The binder covers an exposed strand edge on a dihydrolipoamide acyltransferase from Selenomonadaceae, along with a helix on one side of that edge and the face of the sheet on the other.

Target sequence: MDFQEIKVGMKAVASETVTEANTAVTMGSGSLPVYATPAMICLMEKAAAGLLEPLLPDGWTTVGIAMDVQHKAPSPEGAAVRAEAEVTAVEGRKVTFSVRAWDACGEIGCGRHERFAVREDSFMEKASSRH

Starting design, a 72-residue minibinder: GNKNREFIFVYSDEGELLYRVRIDDKGVRLIRIPEEKRKLTEKDLEKIRASTEHLGVSFEEVVEEIEKANSQ

In silico complex, binder last:
């Protein structure tokens, strides 16, 4: 199945603020009140998933299958942060992204993300049947 | 610049997706707005400015489309 609307070079940017809720200490991923690595990863994934959602046929979505990133700099509570996902490859049902994130001081993270297109009903049936 | 479709997603401080904006060589189009009308806050504008500067697109055009949609 070919997803003709998904093209290499398409981009999305998602933005949020570092708040108490998405700090490492609150999320349990660290002990400091700085932007959590899993929050940055979540924002990157939101940008990628959100980009693809309107480009898929009815009844289809994508699921994340790989995330390989570096969190290079800390952002304090109150900082505006943003993440970019850019399509770098489309291989059948697999879409590969370059992901990057920034705050006001510069780049804070980068890496690679892969998503796989699935039929919602079939995927949920498969997931349920494993349990 | 890049002629492919580009998107901006703006989230509230509570983590709710507020705006989904599509940008291409045909212009700026707002795809999603909150069901309840909402004024753009200073925090919203900061996020929009950072995203638009990042993509090299007009901050003013994106804000105008959001405000137009809010006025319905």
């Amino acid at each position: 199945m070919d997803f003709q609307e998904i093209k290499v070079g398409m981009k999305a940017v998602a933005s949020e603020t570092v708040t108490e809720a998405n700090t490492a200490v609150t999320m349990g991923s660290g002990s400091l009140p700085v932007y959590a690595t899993p929050a940055m990863i979540c924002l990157m994934e939101k940008a990628a998933a959100g980009l693809l959602e309107p480009l898929l046929p009815d009844g289809w979505t994508t699921v994340g299958i790989a995330m390989d990133v570096q969190h290079k700099a800390p952002s304090p509570e109150g900082a505006a942060v943003r993440a970019e996902a850019e399509v770098t490859a489309v291989e059948g049902r697999k879409v590969t992204f370059s992901v990057r994130a920034w705050d006001a001081c510069g780049e804070i993270g980068c890496g690679r993300h892969e998503r796989f297109a699935v039929r919602e009903d079939s995927f949920m049936e498969k997931a349920s049947s494993r349990h | 610049g890049n002629k492919n479709r580009e998107f901006i997603f703006v989230y509230s401080d509570e983590g709710e997706l507020l705006y989904r904006v599509r940008i291409d060589d045909k212009g700026v189009r707002l795809i999603r707005i909150p069901e309840e009308k909402r004024k753009l806050t200073e925090k919203d504008l900061e996020k929009i400015r950072a995203s638009t500067e990042h993509l090299g697109v007009s901050f003013e055009e994106v804000v105008e489309e959001i405000e137009k949609a809010n006025s319905q």

The binder's first strand pairs with target Lys11, Val13 and Ser15 through backbone hydrogen bonds, while its first helix lies against the target's sheet. All structures and binding effects here come from computation, not measurement. Each mutant is made from and compared with the current lead, initially the starting design.

## Mutant 1: S51W

Ser51, in the binder's helix, only grazes target Val13, Ser15 and Arg82. The predicted verdict on S51W is greatly reduced binding. The mutant cannot be placed reliably on the target, but a plausible reading is that tryptophan overfills a narrow gap.

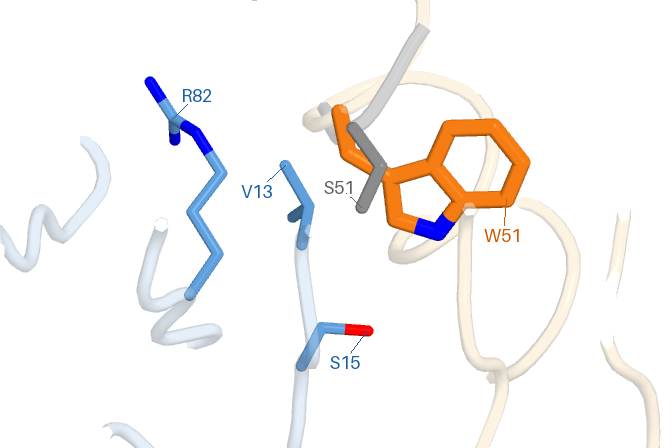
S51W near target Val13, Ser15 and Arg82, with the old side chain gray, the new one orange and target residues blue. Throughout, dashed lines are the polar contacts of just the one model drawn; the text counts only contacts that most of the models share.

## Mutant 2: Y11K

Tyr11, on the binder's pairing strand, makes a backbone hydrogen bond with target Ser15 and rests against target Leu43 and Lys46. Relative to the current lead, Y11K is predicted to bind far worse. No dependable complex emerges. Lysine probably sacrifices the ring's packing while bringing a like charge toward target Lys46.

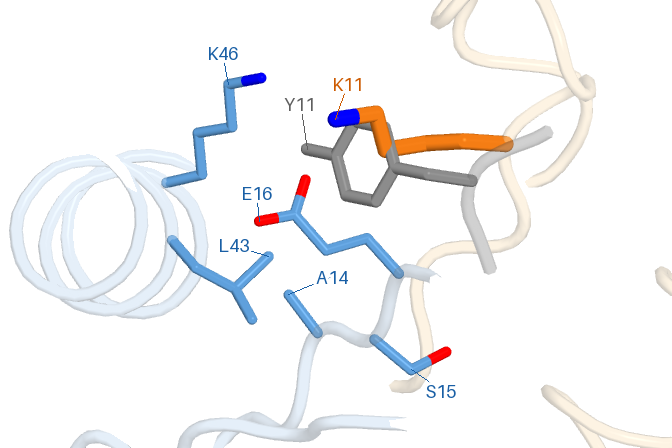
Y11K beside target Ser15, Leu43 and Lys46.

## Mutant 3: Y11M and H54E

Here Tyr11 loses the ring that covers target Leu43 and Lys46. His54, in the binder's helix, hydrogen-bonds to target Arg82 and Glu84 and contacts Trp102. With Y11M and H54E present, modelled binding appears diminished. The new contacts are uncertain, and either lost ring could be responsible, as could a negative charge near target Glu84.

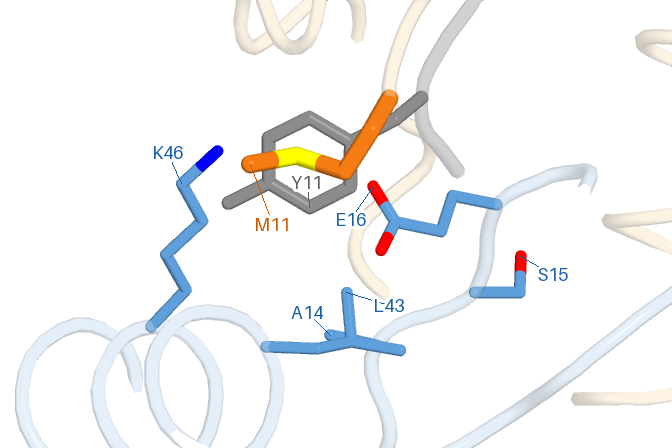
Y11M with target Ser15, Leu43 and Lys46.

## Mutant 4: S51R

This returns to binder Ser51 and its light contact with target Val13, Ser15 and Arg82. Once S51R is made, binding is expected to fall sharply. There is no trustworthy bound arrangement. Since tryptophan fares similarly, bulk is the likely problem, perhaps compounded by repulsion from target Arg82.

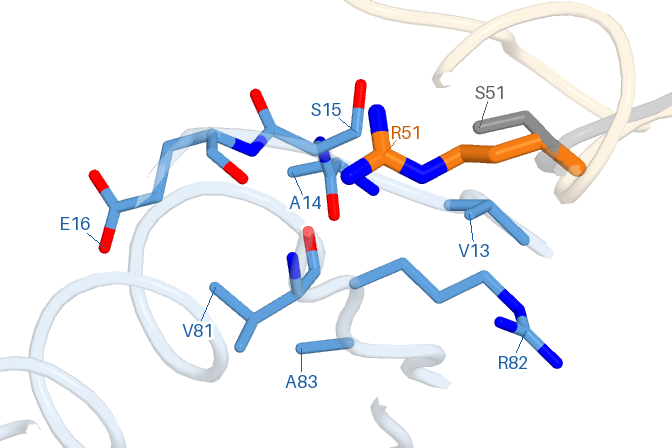
S51R laid onto the earlier design's pose, among target Val13, Ser15 and Arg82.

## Mutant 5: R5Q

Binder loop residue Arg5 forms a salt bridge with target Glu5, touches Met10 and pairs with the backbone of Lys11. The computed verdict on R5Q is essentially unchanged binding, so it is not kept. Glutamine retains the latter two contacts, suggesting that the salt bridge is dispensable, though a new one between binder Arg20 and target Glu53 may compensate.

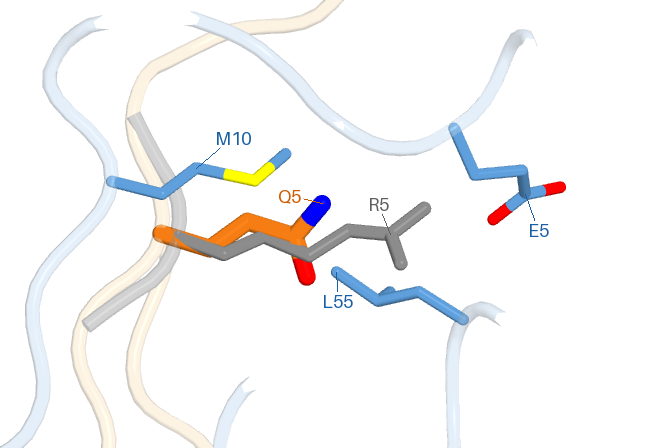
R5Q near target Glu5, Met10 and Leu55.

## Mutant 6: N4Q

Asn4, in the same binder loop, hydrogen-bonds to the backbone of target Val8 and lies against Gly9 and Met10. N4Q is predicted to bind about as well as the current lead, which stays. The longer amide keeps the packing but loses the hydrogen bond, so that bond probably contributes little.

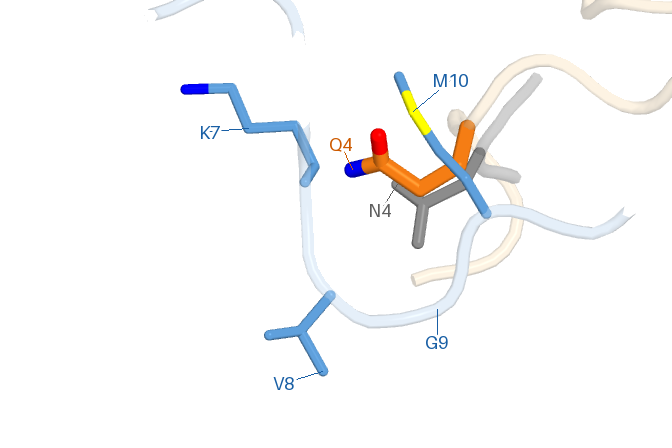
N4Q alongside target Val8, Gly9 and Met10.

## Mutant 7: K47Q

Lys47 reaches from the binder's helix to target Ser15 and Glu16. In the presence of K47Q, computed binding appears weaker. The model leaves the new contacts unresolved. Glutamine may offer less nonpolar surface than lysine's long hydrocarbon stem.

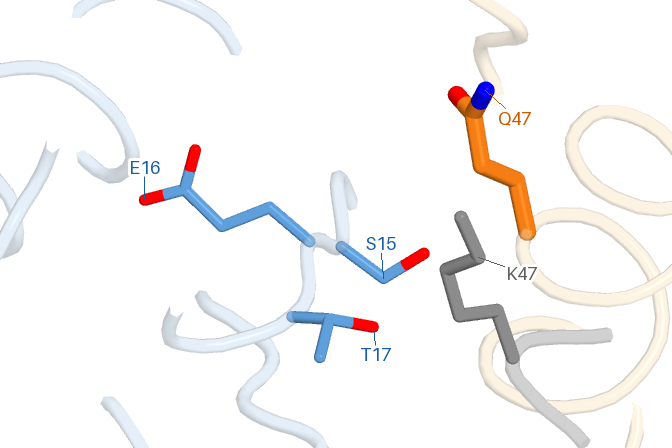
K47Q next to target Ser15, Glu16 and Thr17.

## Mutant 8: F7V and I8A

On the binder's pairing strand, Phe7 contacts target Ala12, Leu51 and Pro54, while Ile8 just brushes target Val13. Once F7V and I8A are introduced, binding is expected to decrease. No reliable placement is found. Losing the ring's reach to the target helix is a plausible cause, but the two changes cannot be separated.

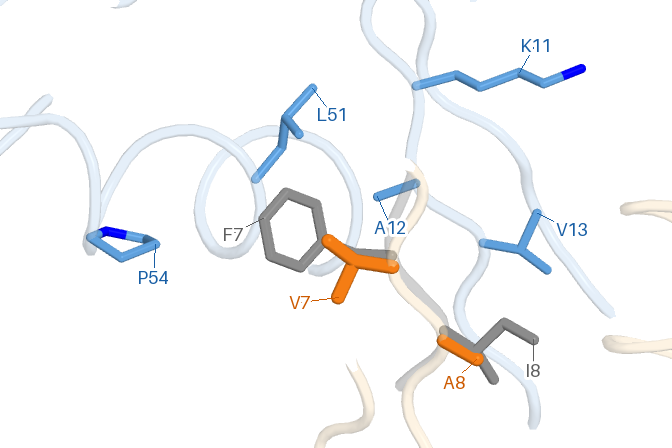
F7V and I8A with target Ala12, Val13, Leu51 and Pro54.

## Mutant 9: K47L

Binder Lys47, lying across target Ser15 and Glu16, now becomes leucine. The predicted verdict on K47L is greatly improved binding, and this becomes the current lead. Leu47 keeps both contacts and adds target Ala80, while binder Ser51 gains a hydrogen bond to target Ser15. Together with the glutamine result, this suggests that the site rewards nonpolar packing more than simple removal of charge.

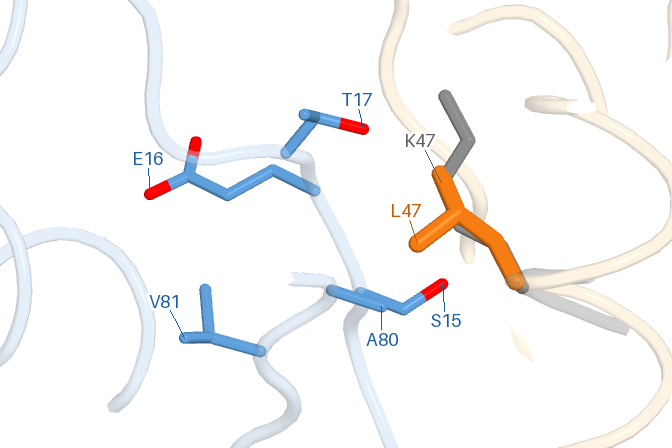
K47L among target Ser15, Glu16 and Ala80.

## Mutant 10: R32H

Arg32, on the binder's third strand, has no lasting contact with the target. Relative to the current lead, R32H is predicted to bind better, and it is carried forward. His32 also stays off the interface. Binder Arg20 recovers a hydrogen bond to the backbone of target Gly50, but the contacts offer no direct explanation.

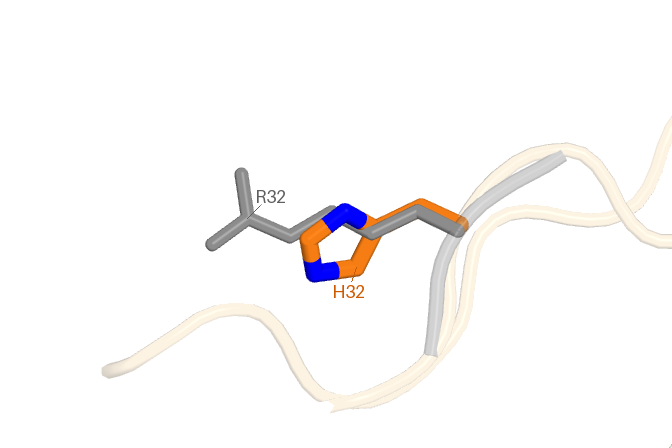
R32H, with no target residue close enough to draw.

## Mutant 11: E6W

Glu6, on the binder's pairing strand, leans against target Lys11. With E6W present, modelled binding appears much diminished. Tryptophan still touches that lysine, but binder Ser51 loses its hydrogen bond and binder His54 and Leu55 lose some packing. Removing a favorable charge pairing and unsettling the helix may both contribute.

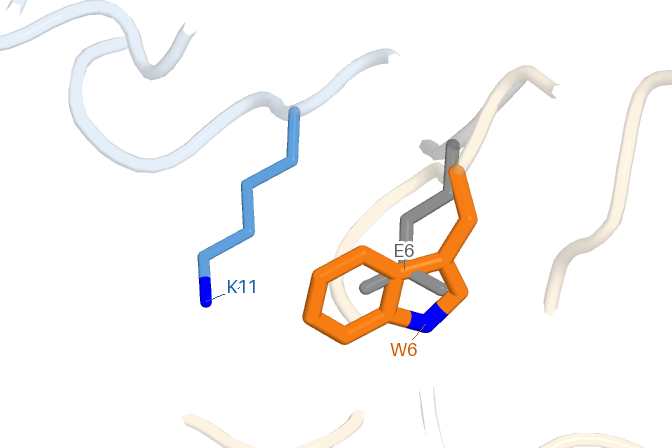
E6W beside target Lys11.

## Mutant 12: F9T and S51F

Binder Phe9 pairs with the backbone of target Val13 and Ser15, its ring against Ala12, Ala14 and Gly50. Binder Ser51 hydrogen-bonds to target Ser15. Once F9T and S51F are combined, binding is expected to drop steeply. The complex is too uncertain to read. Threonine may leave a hollow and phenylalanine may crowd position 51, though neither is tested alone.

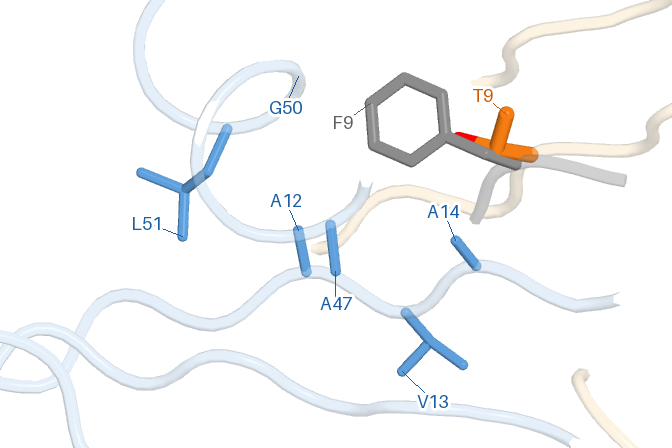
F9T facing target Ala12, Ala14, Ala47 and Gly50.

## Mutant 13: V10L and E46W

Val10 on the binder's strand skims target Ser15, and Glu46 on its helix contacts target Ala80. The computed verdict on V10L with E46W is much weaker binding. Leu10 remains marginal, Trp46 finds no stable partner, and binder Tyr11 and Arg20 lose contacts with the target helix. Either change could be shifting how the binder sits.

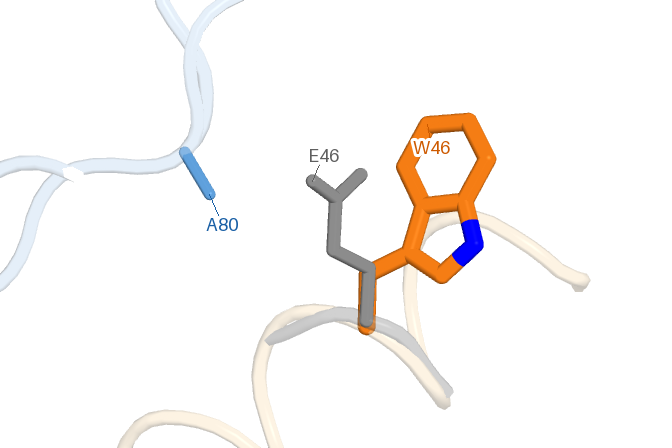
E46W near target Ala80.

## Mutant 14: I8V and F9I

Binder Ile8 lightly touches target Val13, while its neighbor Phe9 covers target Ala12, Ala14 and Gly50. Against the current lead, I8V with F9I is predicted to bind far worse. Val8 stays peripheral, and Ile9 preserves the backbone pairing but loses target Ala12. Isoleucine probably fills the space above these small residues less well, although I8V may share the blame.

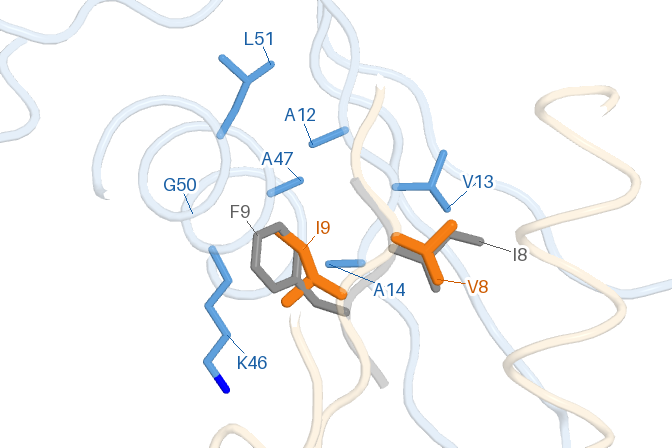
F9I and I8V with target Ala12, Val13, Ala14 and Gly50.

## Mutant 15: L47K

Binder Leu47, in contact with target Ser15, Glu16 and Ala80, goes back to lysine. In the presence of L47K, predicted binding appears greatly diminished. The Ala80 contact disappears, as does binder Tyr11's backbone bond to target Ser15. This supports the idea that leucine's packing helps seat this end of the interface.

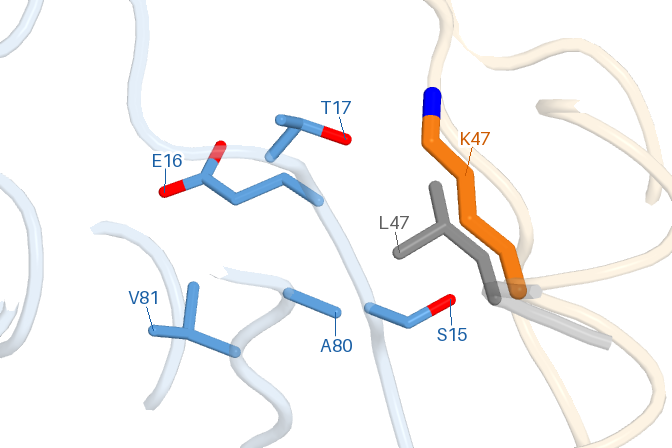
L47K among target Ser15, Glu16 and Ala80.

## Mutant 16: K3M and L55E

Binder Lys3 is in a loop without persistent target contact, whereas Leu55 in the helix rests on target Lys11 and Val13. Once K3M and L55E are made, binding is expected to decrease greatly. Met3 finds no partner, Glu55 hardly reaches target Lys11, and binder His54 loses target Glu84 and Trp102. Putting a charge on a hydrophobic contact is the likelier cause, though it is not isolated.

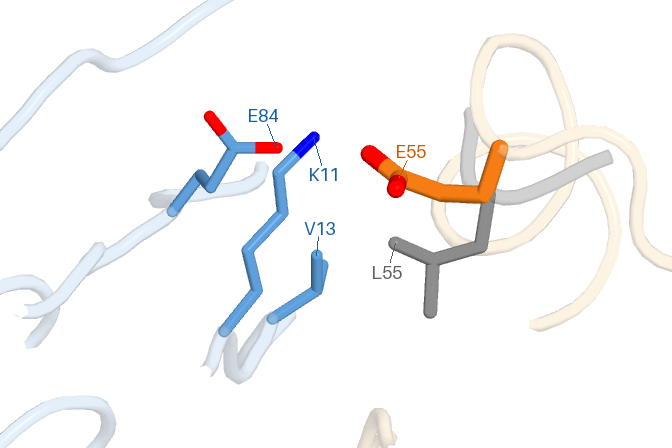
L55E near target Lys11, Val13 and Glu84.

## Mutant 17: Y11D and A50Y

Binder Tyr11 sits against target Leu43 and Lys46, and Ala50 in the binder's helix just reaches target Arg82. The predicted verdict on Y11D with A50Y is sharply reduced binding. Asp11 forms a salt bridge with target Lys46 but lies near the like charge of Glu16, without the old packing or backbone bond. Tyr50 adds packing and hydrogen bonds around target Arg82 and Trp102 to Ala104. The losses at position 11 may outweigh these gains, but A50Y's own effect is unknown.

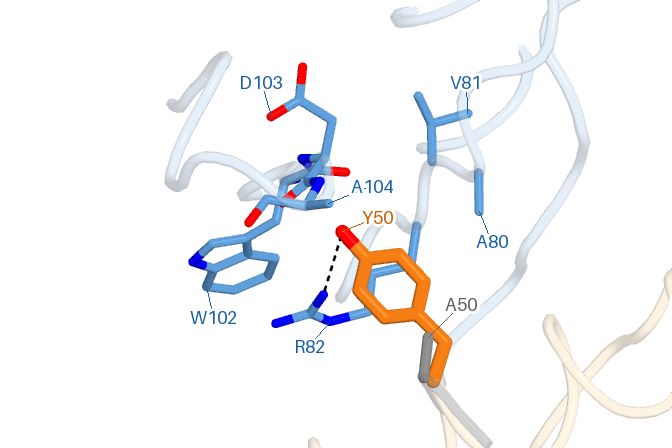
A50Y with target Ala80, Arg82, Trp102 and Asp103.

## Mutant 18: K43S

Lys43, in the binder's helix, makes glancing contact with target Thr17. Relative to the current lead, K43S is predicted to bind about the same, and it is not adopted. Serine hydrogen-bonds to that threonine, perhaps gaining little over the bonds both groups could make with water.

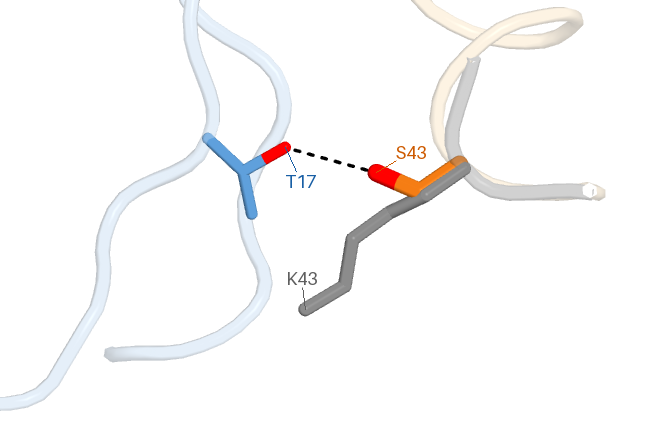
K43S beside target Thr17.

## Mutant 19: R5A and K39P

In the current lead, binder Arg5 only brushes target Glu5, Met10, Lys11 and Leu55, and binder Lys39 makes no sustained contact from its loop. With R5A and K39P present, modelled binding appears enhanced, and both are kept. Ala5 grazes target Met10 and Lys11, Pro39 stays clear, and binder Phe9 picks up target Ala47. Proline might stiffen its loop, but the contacts do not settle which change helps or why.

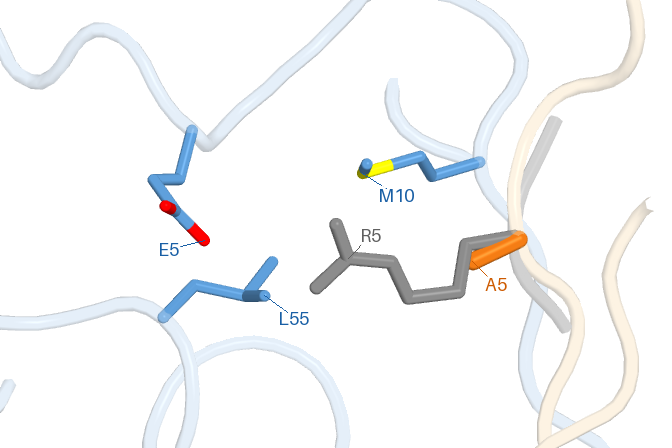
R5A near target Glu5, Met10 and Leu55.

## What this target wants

The best design overall carries R5A, R32H, K39P and K47L, and is predicted to bind far better than the start, in a confidently modelled complex.

Final sequence: GNKNAEFIFVYSDEGELLYRVRIDDKGVRLIHIPEEKRPLTEKDLELIRASTEHLGVSFEEVVEEIEKANSQ

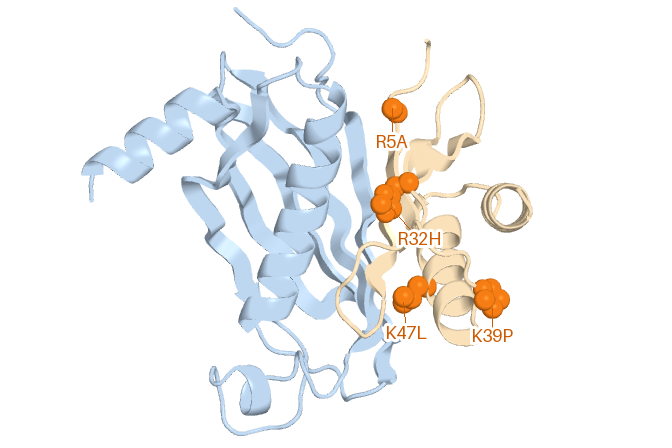
The final complex, with the target pale blue, the binder pale orange and side chains that differ from the start as orange spheres.

The predictions favor a binder strand that pairs with target Lys11, Val13 and Ser15 and presents aromatic rings at positions 7, 9 and 11 to the target helix. Every mutant that removes one of these rings fares worse, although only position 11 is changed alone.

On the binder's helix, they favor leucine at 47 against target Ser15, Glu16 and Ala80, the clearest single gain, and a small residue such as serine at 51. Paired changes suggest, less firmly, keeping Glu46, a hydrophobic Leu55 over target Val13, and His54 for its bonds to target Arg82 and Glu84. Binder loop positions 4 and 5 tolerate the changes tried, and positions off the interface, such as 32, can still matter.

The predictions argue against bulk at binder position 51, charge at 11, lysine or glutamine at 47, and tryptophan in place of Glu6. On this surface, they reward close nonpolar packing around an intact strand pairing more consistently than an extra hydrogen bond or salt bridge.